# Reading a minibinder interface, one mutation at a time

The target was the UPF0251 protein GX764_07965. The site considered here was a helical surface with a mix of nonpolar, polar and charged side chains, and the binder was a helical miniprotein of 92 residues.

Target sequence: MPRPKKCRRVEYMPTLTYFKPAGVPLRELEEVRLTVEELEAVRLKDLEGLDQEDCAARMAISRPTFQRLLTEARTKIAEAFVQGKAIRIEGGHFTISGSPQGHGHGHGRGAGNGRRFRGR

Starting binder sequence: SRRFRRAAREAFRLLDRAIRKAEDPAVRRLLERLRRLLAEEVRASPGSEQVGLLIVAAILMLRQWEKQPSERTVRALRRIVRALERRKRARQ

Predicted starting complex, target first:
Amino acid sequence: MPRPKKCRRVEYMPTLTYFKPAGVPLRELEEVRLTVEELEAVRLKDLEGLDQEDCAARMAISRPTFQRLLTEARTKIAEAFVQGKAIRIEGGHFTISGSPQGHGHGHGRGAGNGRRFRGR
Amino acid sequence: SRRFRRAAREAFRLLDRAIRKAEDPAVRRLLERLRRLLAEEVRASPGSEQVGLLIVAAILMLRQWEKQPSERTVRALRRIVRALERRKRARQ
């Protein structure tokens, strides 16, 4: 049997998931949906400044797949900023790496294959 | 703010490079206009949140254009130019 779809690996899960321009009436407010892995692509490349190969490796995806995610994410953000649309961060197909990290919170479940995001 | 100034410098660096690399005269003229309008707006409205958002949009689209030029990216850059033109008219 073929394997299920592969999940992208995400190291950062946003706590705020809705951003809207001030002063736009709700009736007129359009949204741009940014998936969690699309946000991660921009974070790794445009905030952290990693090379594309390193970004793809960190997300456990191919370089062409990373390039498509990044292209879509950049365009959606630019659209929202230029046109005054809200950004809603939701959805996507991903796994979170390094979630259980500290001794006080980790249960050693890093799923074995979630490589250790250990700061220890 | 320092973040505003840093973003503006990055946008201008990317613009200067893109203008040198652009082979299509229409795209080069668009980039030159973007550079001129952005410089005017940064000067007119330093630290403005709306200008900061346009700066970030420009950075993202210039990075994307440089990596993989496309009509979609050029259209996005053109929309940024139009937003700056509207701001300039509003300043009078």

All structures and binding effects described here were computed, and none was measured in an experiment. Each variant was made from the best design so far, called the baseline, and compared with it. The first baseline was the starting binder, which met the target mainly through its third helix.

## 1. p.Arg72Glu

Binder Arg72, in helix 4, formed a salt bridge with target Glu72 and rested against target Thr75. Predicted binding after p.Arg72Glu deteriorated sharply. The variant could not be placed reliably on the target. Turning an attractive charge pair into a repulsive one was probably more than the starting interface could absorb.

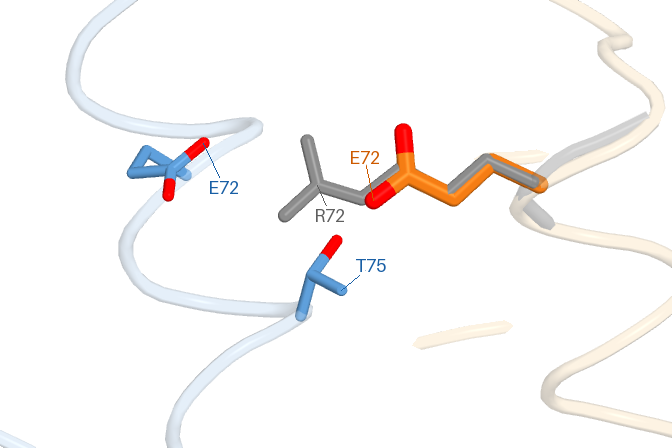
Close-up of p.Arg72Glu laid onto the baseline pose, with the old side chain in gray, the new one in orange, and target Glu72 and Thr75 in blue. Throughout, dashed lines are the polar contacts of just the one model drawn; the description keeps to bonds found in a majority of the models.

## 2. p.Ala57Trp

Binder Ala57, in helix 3, sat against target Ala78. Swapped into the baseline, p.Ala57Trp severely impaired modelled binding. No dependable bound arrangement emerged. Two facing alanines let helices approach closely, and there was probably no room between them for an indole ring.

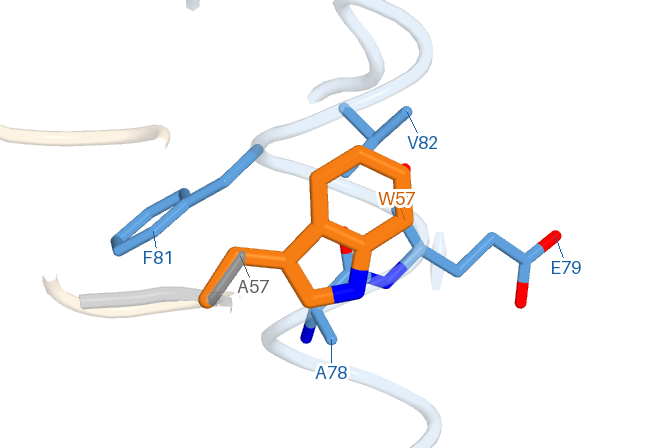
The p.Ala57Trp variant laid onto the baseline pose, beside target Ala78, Glu79, Phe81 and Val82.

## 3. p.Arg79Met

Binder Arg79, in helix 4, only grazed target Val82 and Gln83. Of the baseline and the p.Arg79Met variant, the better predicted binder was the variant, which became the new baseline. Met79 settled against both residues, while elsewhere binder Lys67 came near the like-charged target Lys45. The gain may have owed more to removing arginine from this spot than to the packing of methionine.

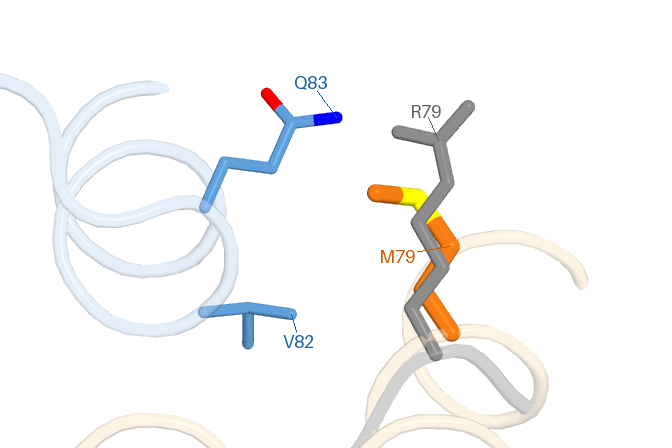
The p.Arg79Met mutation with target Val82 and Gln83.

## 4. p.Leu60Val

Binder Leu60, in helix 3, lay against target Arg74 and Ile77. The p.Leu60Val mutation hurt predicted binding badly, leaving no trustworthy model of the complex. Valine is shorter than leucine and branches next to the backbone, so it probably could not fill the same space.

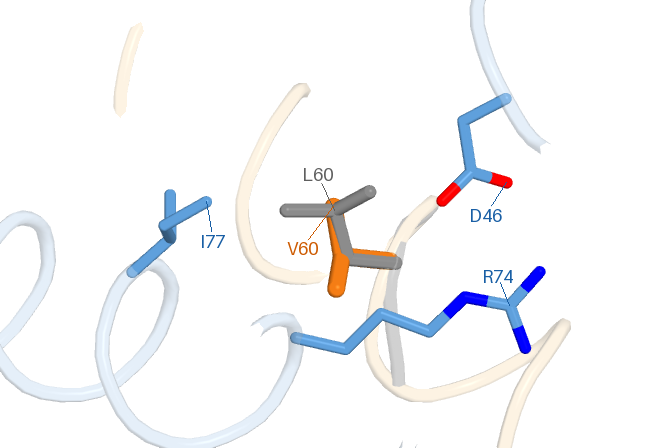
The p.Leu60Val variant overlaid on the baseline pose, with target Asp46, Arg74 and Ile77.

## 5. p.Leu60Phe

The same leucine, in contact with target Arg74 and Ile77, was next replaced by phenylalanine. Computed binding after p.Leu60Phe deteriorated greatly, and the binder's placement was again uncertain. With both a smaller and a larger nonpolar residue disfavored, this position appeared to depend on shape as well as hydrophobicity.

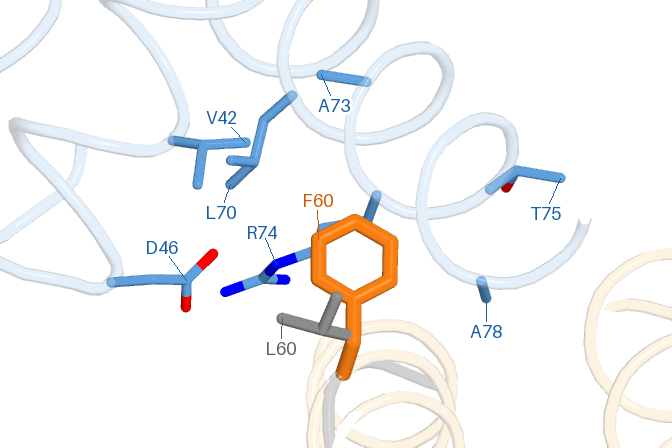
The p.Leu60Phe variant overlaid on the baseline pose, among target residues including Asp46, Leu70, Arg74 and Ala78.

## 6. p.Val56Gly

Binder Val56, in helix 3, touched target Phe81. Introduced into the baseline, p.Val56Gly strongly impaired predicted binding. No convincing complex was obtained. Glycine has no side chain to cover an aromatic ring and also tends to destabilize helices, so either effect could have contributed.

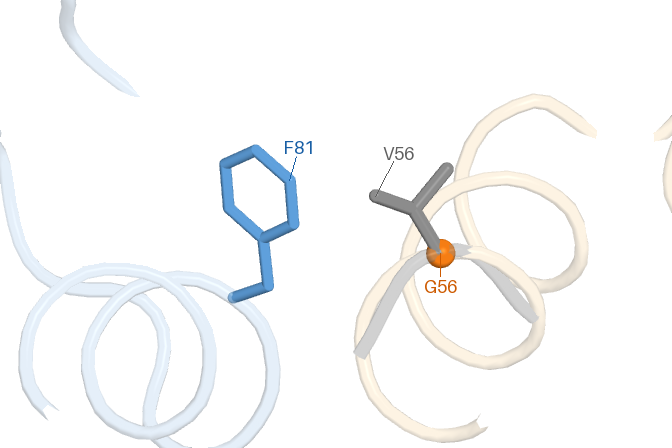
The p.Val56Gly variant laid onto the baseline pose, next to target Phe81.

## 7. p.Arg63Tyr

Binder Arg63, in helix 3, made a salt bridge with target Asp46. Between the baseline and the p.Arg63Tyr variant, the better modelled binder was by far the baseline. The variant had no well-defined position on the target. Tyrosine can donate a hydrogen bond, but its neutral, rigid ring was probably a poor substitute for a flexible positive partner to aspartate.

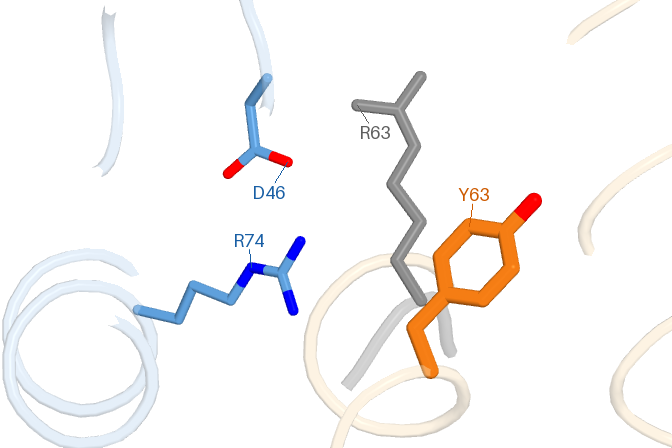
The p.Arg63Tyr mutation with target Asp46 and Arg74.

## 8. p.Leu53Met

Binder Leu53, in helix 3, leaned on target Phe81. The p.Leu53Met mutation helped predicted binding greatly and was carried forward. Met53 touched the same residue, and binder Lys67 no longer sat near target Lys45. The contacts alone did not explain so large a gain, though the flexible, sulfur-containing side chain may have fitted the aromatic ring more closely.

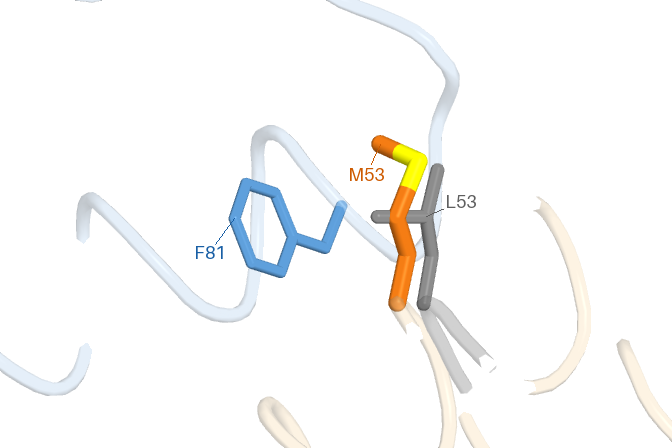
The p.Leu53Met mutation beside target Phe81.

## 9. p.Pro25Glu

Binder Pro25, in helix 2, had no lasting contact with the target. Predicted binding after p.Pro25Glu remained comparable, and the baseline was kept. Glu25 made no consistent contact either, which suggested that the position lay too far from the interface to matter much.

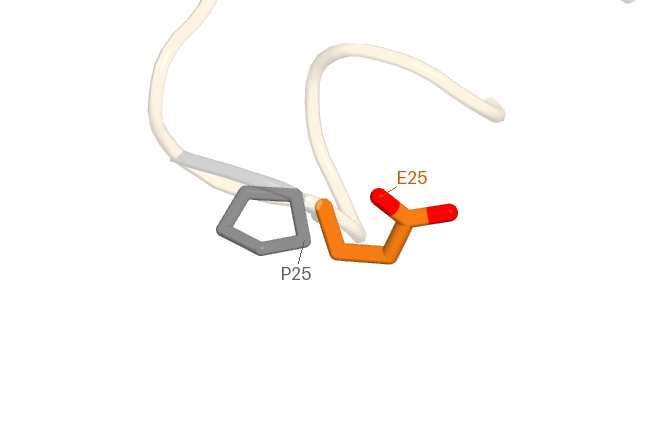
The p.Pro25Glu mutation, with no target residue near enough to be drawn.

## 10. p.Met79Glu

Binder Met79 rested on target Val82 and Gln83. Swapped into the baseline, p.Met79Glu did not appreciably alter modelled binding, and methionine stayed. Glu79 only brushed Val82. Since losing the packing cost so little, the earlier gain here more likely came from removing arginine, perhaps because of its positive charge.

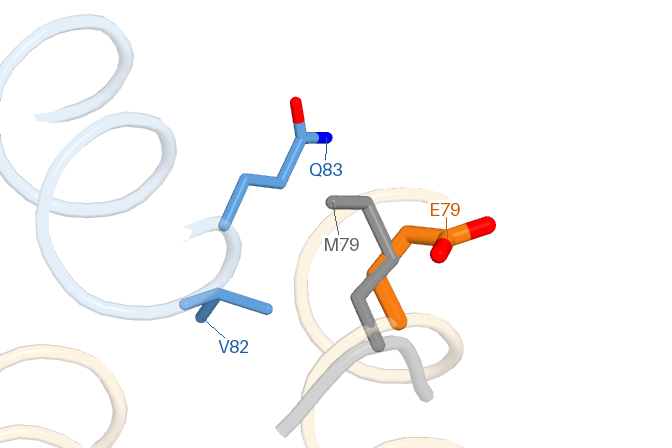
The p.Met79Glu mutation with target Val82 and Gln83.

## 11. p.Arg63Tyr

Binder Arg63, still paired with target Asp46, was again changed to tyrosine, now with Met53 present. Of the two designs, the baseline was predicted to bind far better. Once more the variant could not be positioned with confidence. The improvement at position 53 apparently could not make up for the missing salt bridge.

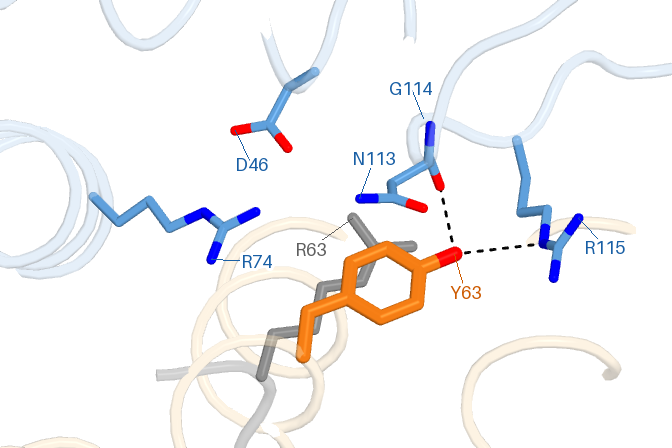
The p.Arg63Tyr mutation with target Asp46, Arg74, Asn113, Gly114 and Arg115.

## 12. p.Lys67Glu

Binder Lys67, at the end of helix 3, made only glancing contact with target Gln52 and Gln67. The p.Lys67Glu mutation helped computed binding and joined the baseline. Glu67 formed salt bridges with target Lys45 and Arg74 and a hydrogen bond with target Gln52. Reversing the charge probably let the binder use a positive patch that lysine had suited poorly.

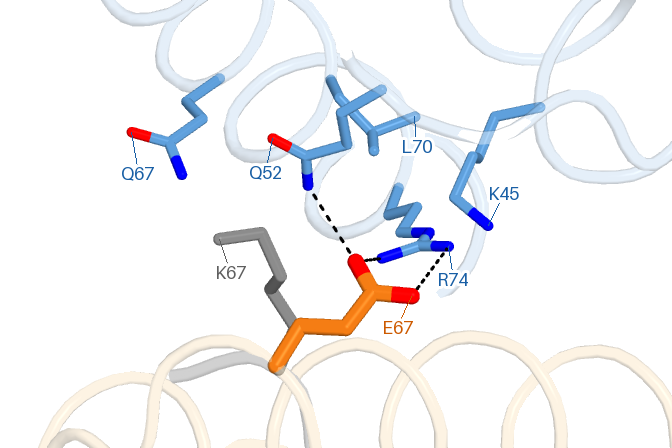
The p.Lys67Glu mutation among target Lys45, Gln52, Gln67, Leu70 and Arg74.

## 13. p.Glu67Arg

Binder Glu67, which engaged target Lys45, Arg74 and Gln52, was then changed to arginine. Predicted binding after p.Glu67Arg deteriorated. Arg67 lay against target Gln67 and hydrogen-bonded to target Thr71, but the salt bridges were gone and its charge sat near target Arg74. The new contacts apparently did not offset the electrostatic mismatch.

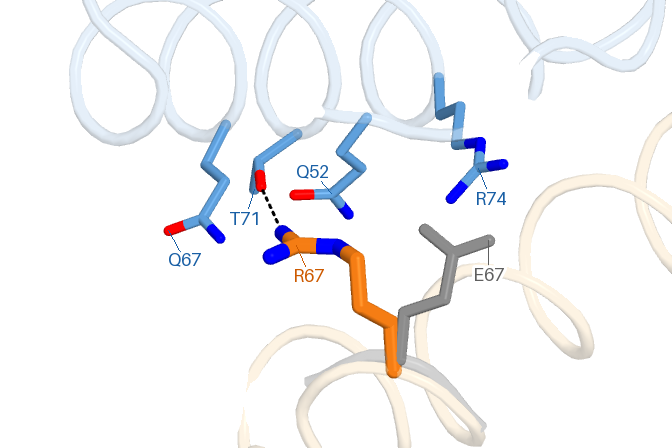
The p.Glu67Arg mutation, with the baseline laid onto the new pose, near target Gln52, Gln67, Thr71 and Arg74.

## 14. p.Leu54Val

Binder Leu54, in helix 3, touched target Val82. Placed in the baseline, p.Leu54Val left expected binding essentially unchanged and was not adopted. Val54 had no persistent target contact, while binder Met79 gained one with target Glu79. Either the leucine contributed little or the new contact made up for it.

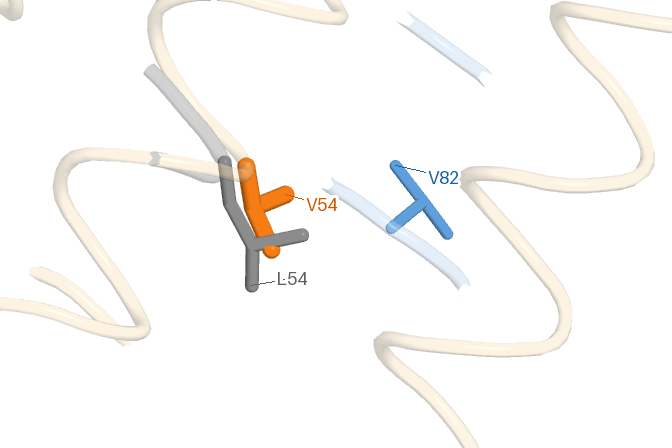
The p.Leu54Val mutation next to target Val82.

## 15. p.Arg72Glu

Binder Arg72 still paired with target Glu72 and lay on target Thr75 when its charge was reversed again. Between the baseline and the p.Arg72Glu variant, neither was clearly the better predicted binder, so arginine stayed. The new glutamate merely skimmed Thr75. This mutation had been very costly in the starting design, so the changes accumulated since had probably made the salt bridge dispensable.

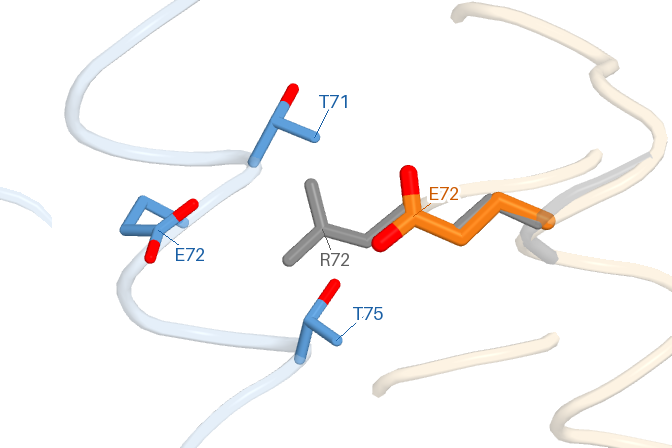
The p.Arg72Glu mutation with target Thr71, Glu72 and Thr75.

## 16. p.Met79Leu

In this baseline, binder Met79 rested against target Gln83. The p.Met79Leu mutation was neutral for modelled binding and was not retained. Leu79 touched target Val82 and Gln83 only lightly, a further sign that close packing here contributed little.

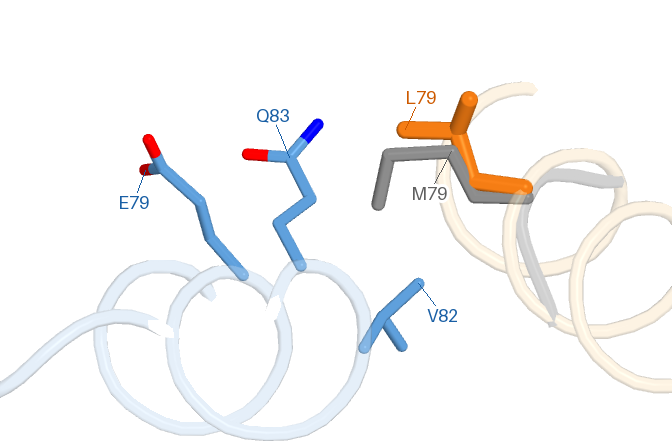
The p.Met79Leu mutation beside target Glu79, Val82 and Gln83.

## 17. p.Arg72Gln

Binder Arg72, the partner of target Glu72 and Thr75, was replaced by uncharged glutamine. Computed binding after p.Arg72Gln remained comparable, and the baseline stood. Gln72 only grazed target Thr71 and Thr75, consistent with an interface that no longer relied on this salt bridge.

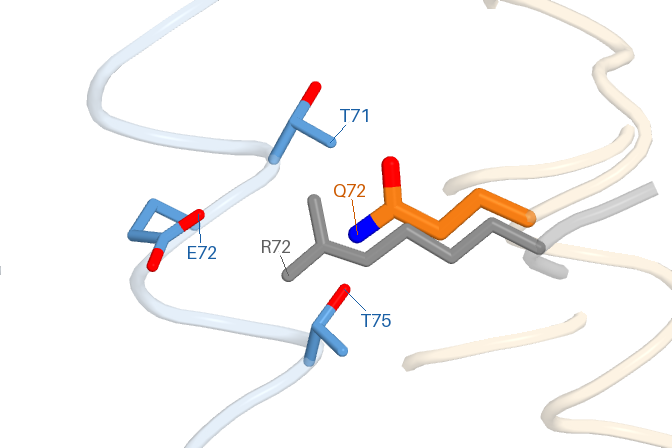
The p.Arg72Gln mutation with target Thr71, Glu72 and Thr75.

## 18. p.Glu67Asp

Binder Glu67 bridged target Lys45 and Arg74 and hydrogen-bonded to target Gln52. Swapped into the baseline, p.Glu67Asp made little difference to predicted binding, and glutamate was kept. The shorter Asp67 retained only the salt bridge to Arg74. Negative charge near that arginine seemed to matter more than the full set of contacts.

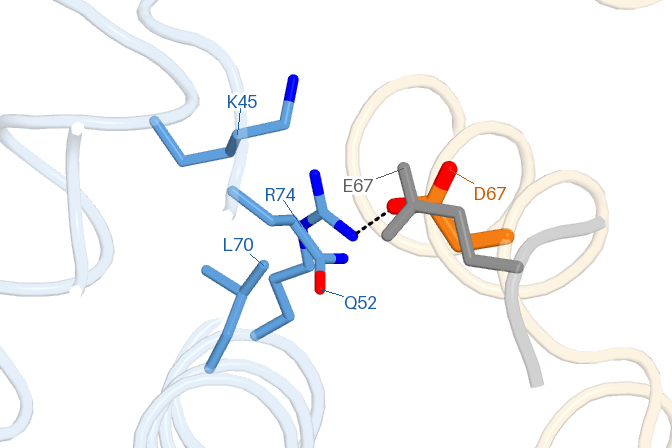
The p.Glu67Asp mutation among target Lys45, Gln52, Leu70 and Arg74.

## 19. p.Ala57Thr

Binder Ala57 still sat against target Ala78. Of the baseline and the p.Ala57Thr variant, the better predicted binder was the baseline, by a wide margin. Thr57 touched target Ala78 and Val82, but binder Leu54 lost target Val82, binder Met61 lost target Thr75, and binder Glu67 lost its salt bridge to target Lys45. Even modest extra bulk here probably shifted the helix out of its close fit.

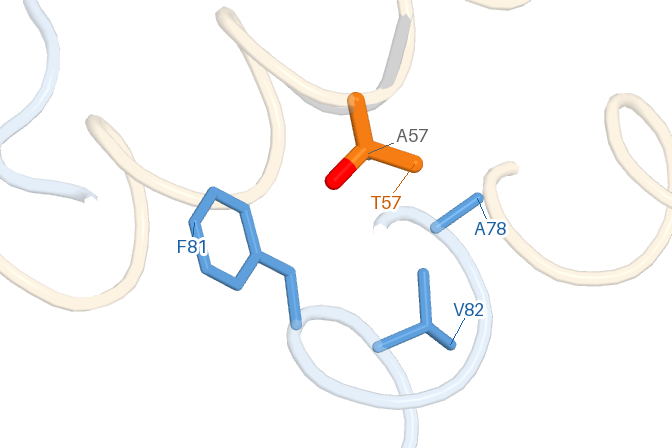
The p.Ala57Thr mutation, with the baseline laid onto the new pose, near target Ala78, Phe81 and Val82.

## The resulting design and what the predictions favored

The best design overall carried p.Leu53Met/p.Lys67Glu/p.Arg79Met. It was predicted to bind far better than the starting binder, and its interface was modelled with confidence.

Final binder sequence: SRRFRRAAREAFRLLDRAIRKAEDPAVRRLLERLRRLLAEEVRASPGSEQVGMLIVAAILMLRQWEEQPSERTVRALRMIVRALERRKRARQ

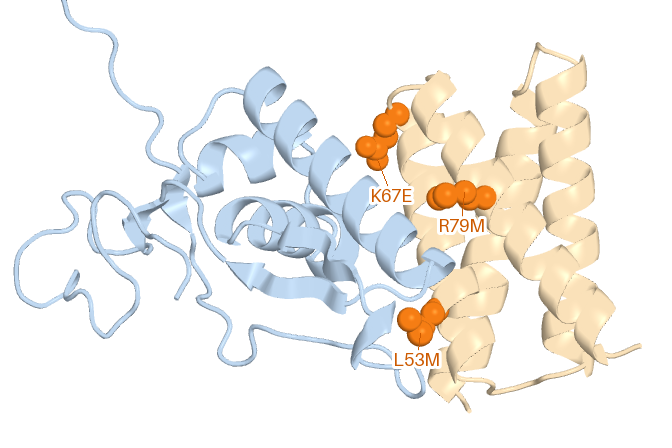
The whole final complex, with the target in pale blue, the binder in pale orange, and the side chains that differ from the start as orange spheres.

The predictions favored a closely fitted nonpolar face on binder helix 3: flexible Met53 and compact Val56 against target Phe81, a very small Ala57 opposite target Ala78, and Leu60 against target Asp46, Arg74 and Ile77. Binder Met61 lay on target Arg74, Thr75 and Ala78, and binder Gln64 hydrogen-bonded to target Thr71 and Arg74, although neither position was varied.

Toward the end of that helix, the predictions favored complementary charges: arginine at binder position 63 for target Asp46, and glutamate or aspartate at position 67 for target Arg74. Other binder positions were more forgiving. Position 54 accepted valine, position 79 did about equally well with methionine, leucine or glutamate, and position 72 tolerated the loss of its salt bridge once the rest of the design had improved.

The changes to avoid in the binder, according to these predictions, were added bulk at position 57, glycine at 56, valine or phenylalanine at 60, tyrosine in place of the positive charge at 63, a positive charge at 67, and arginine at 79.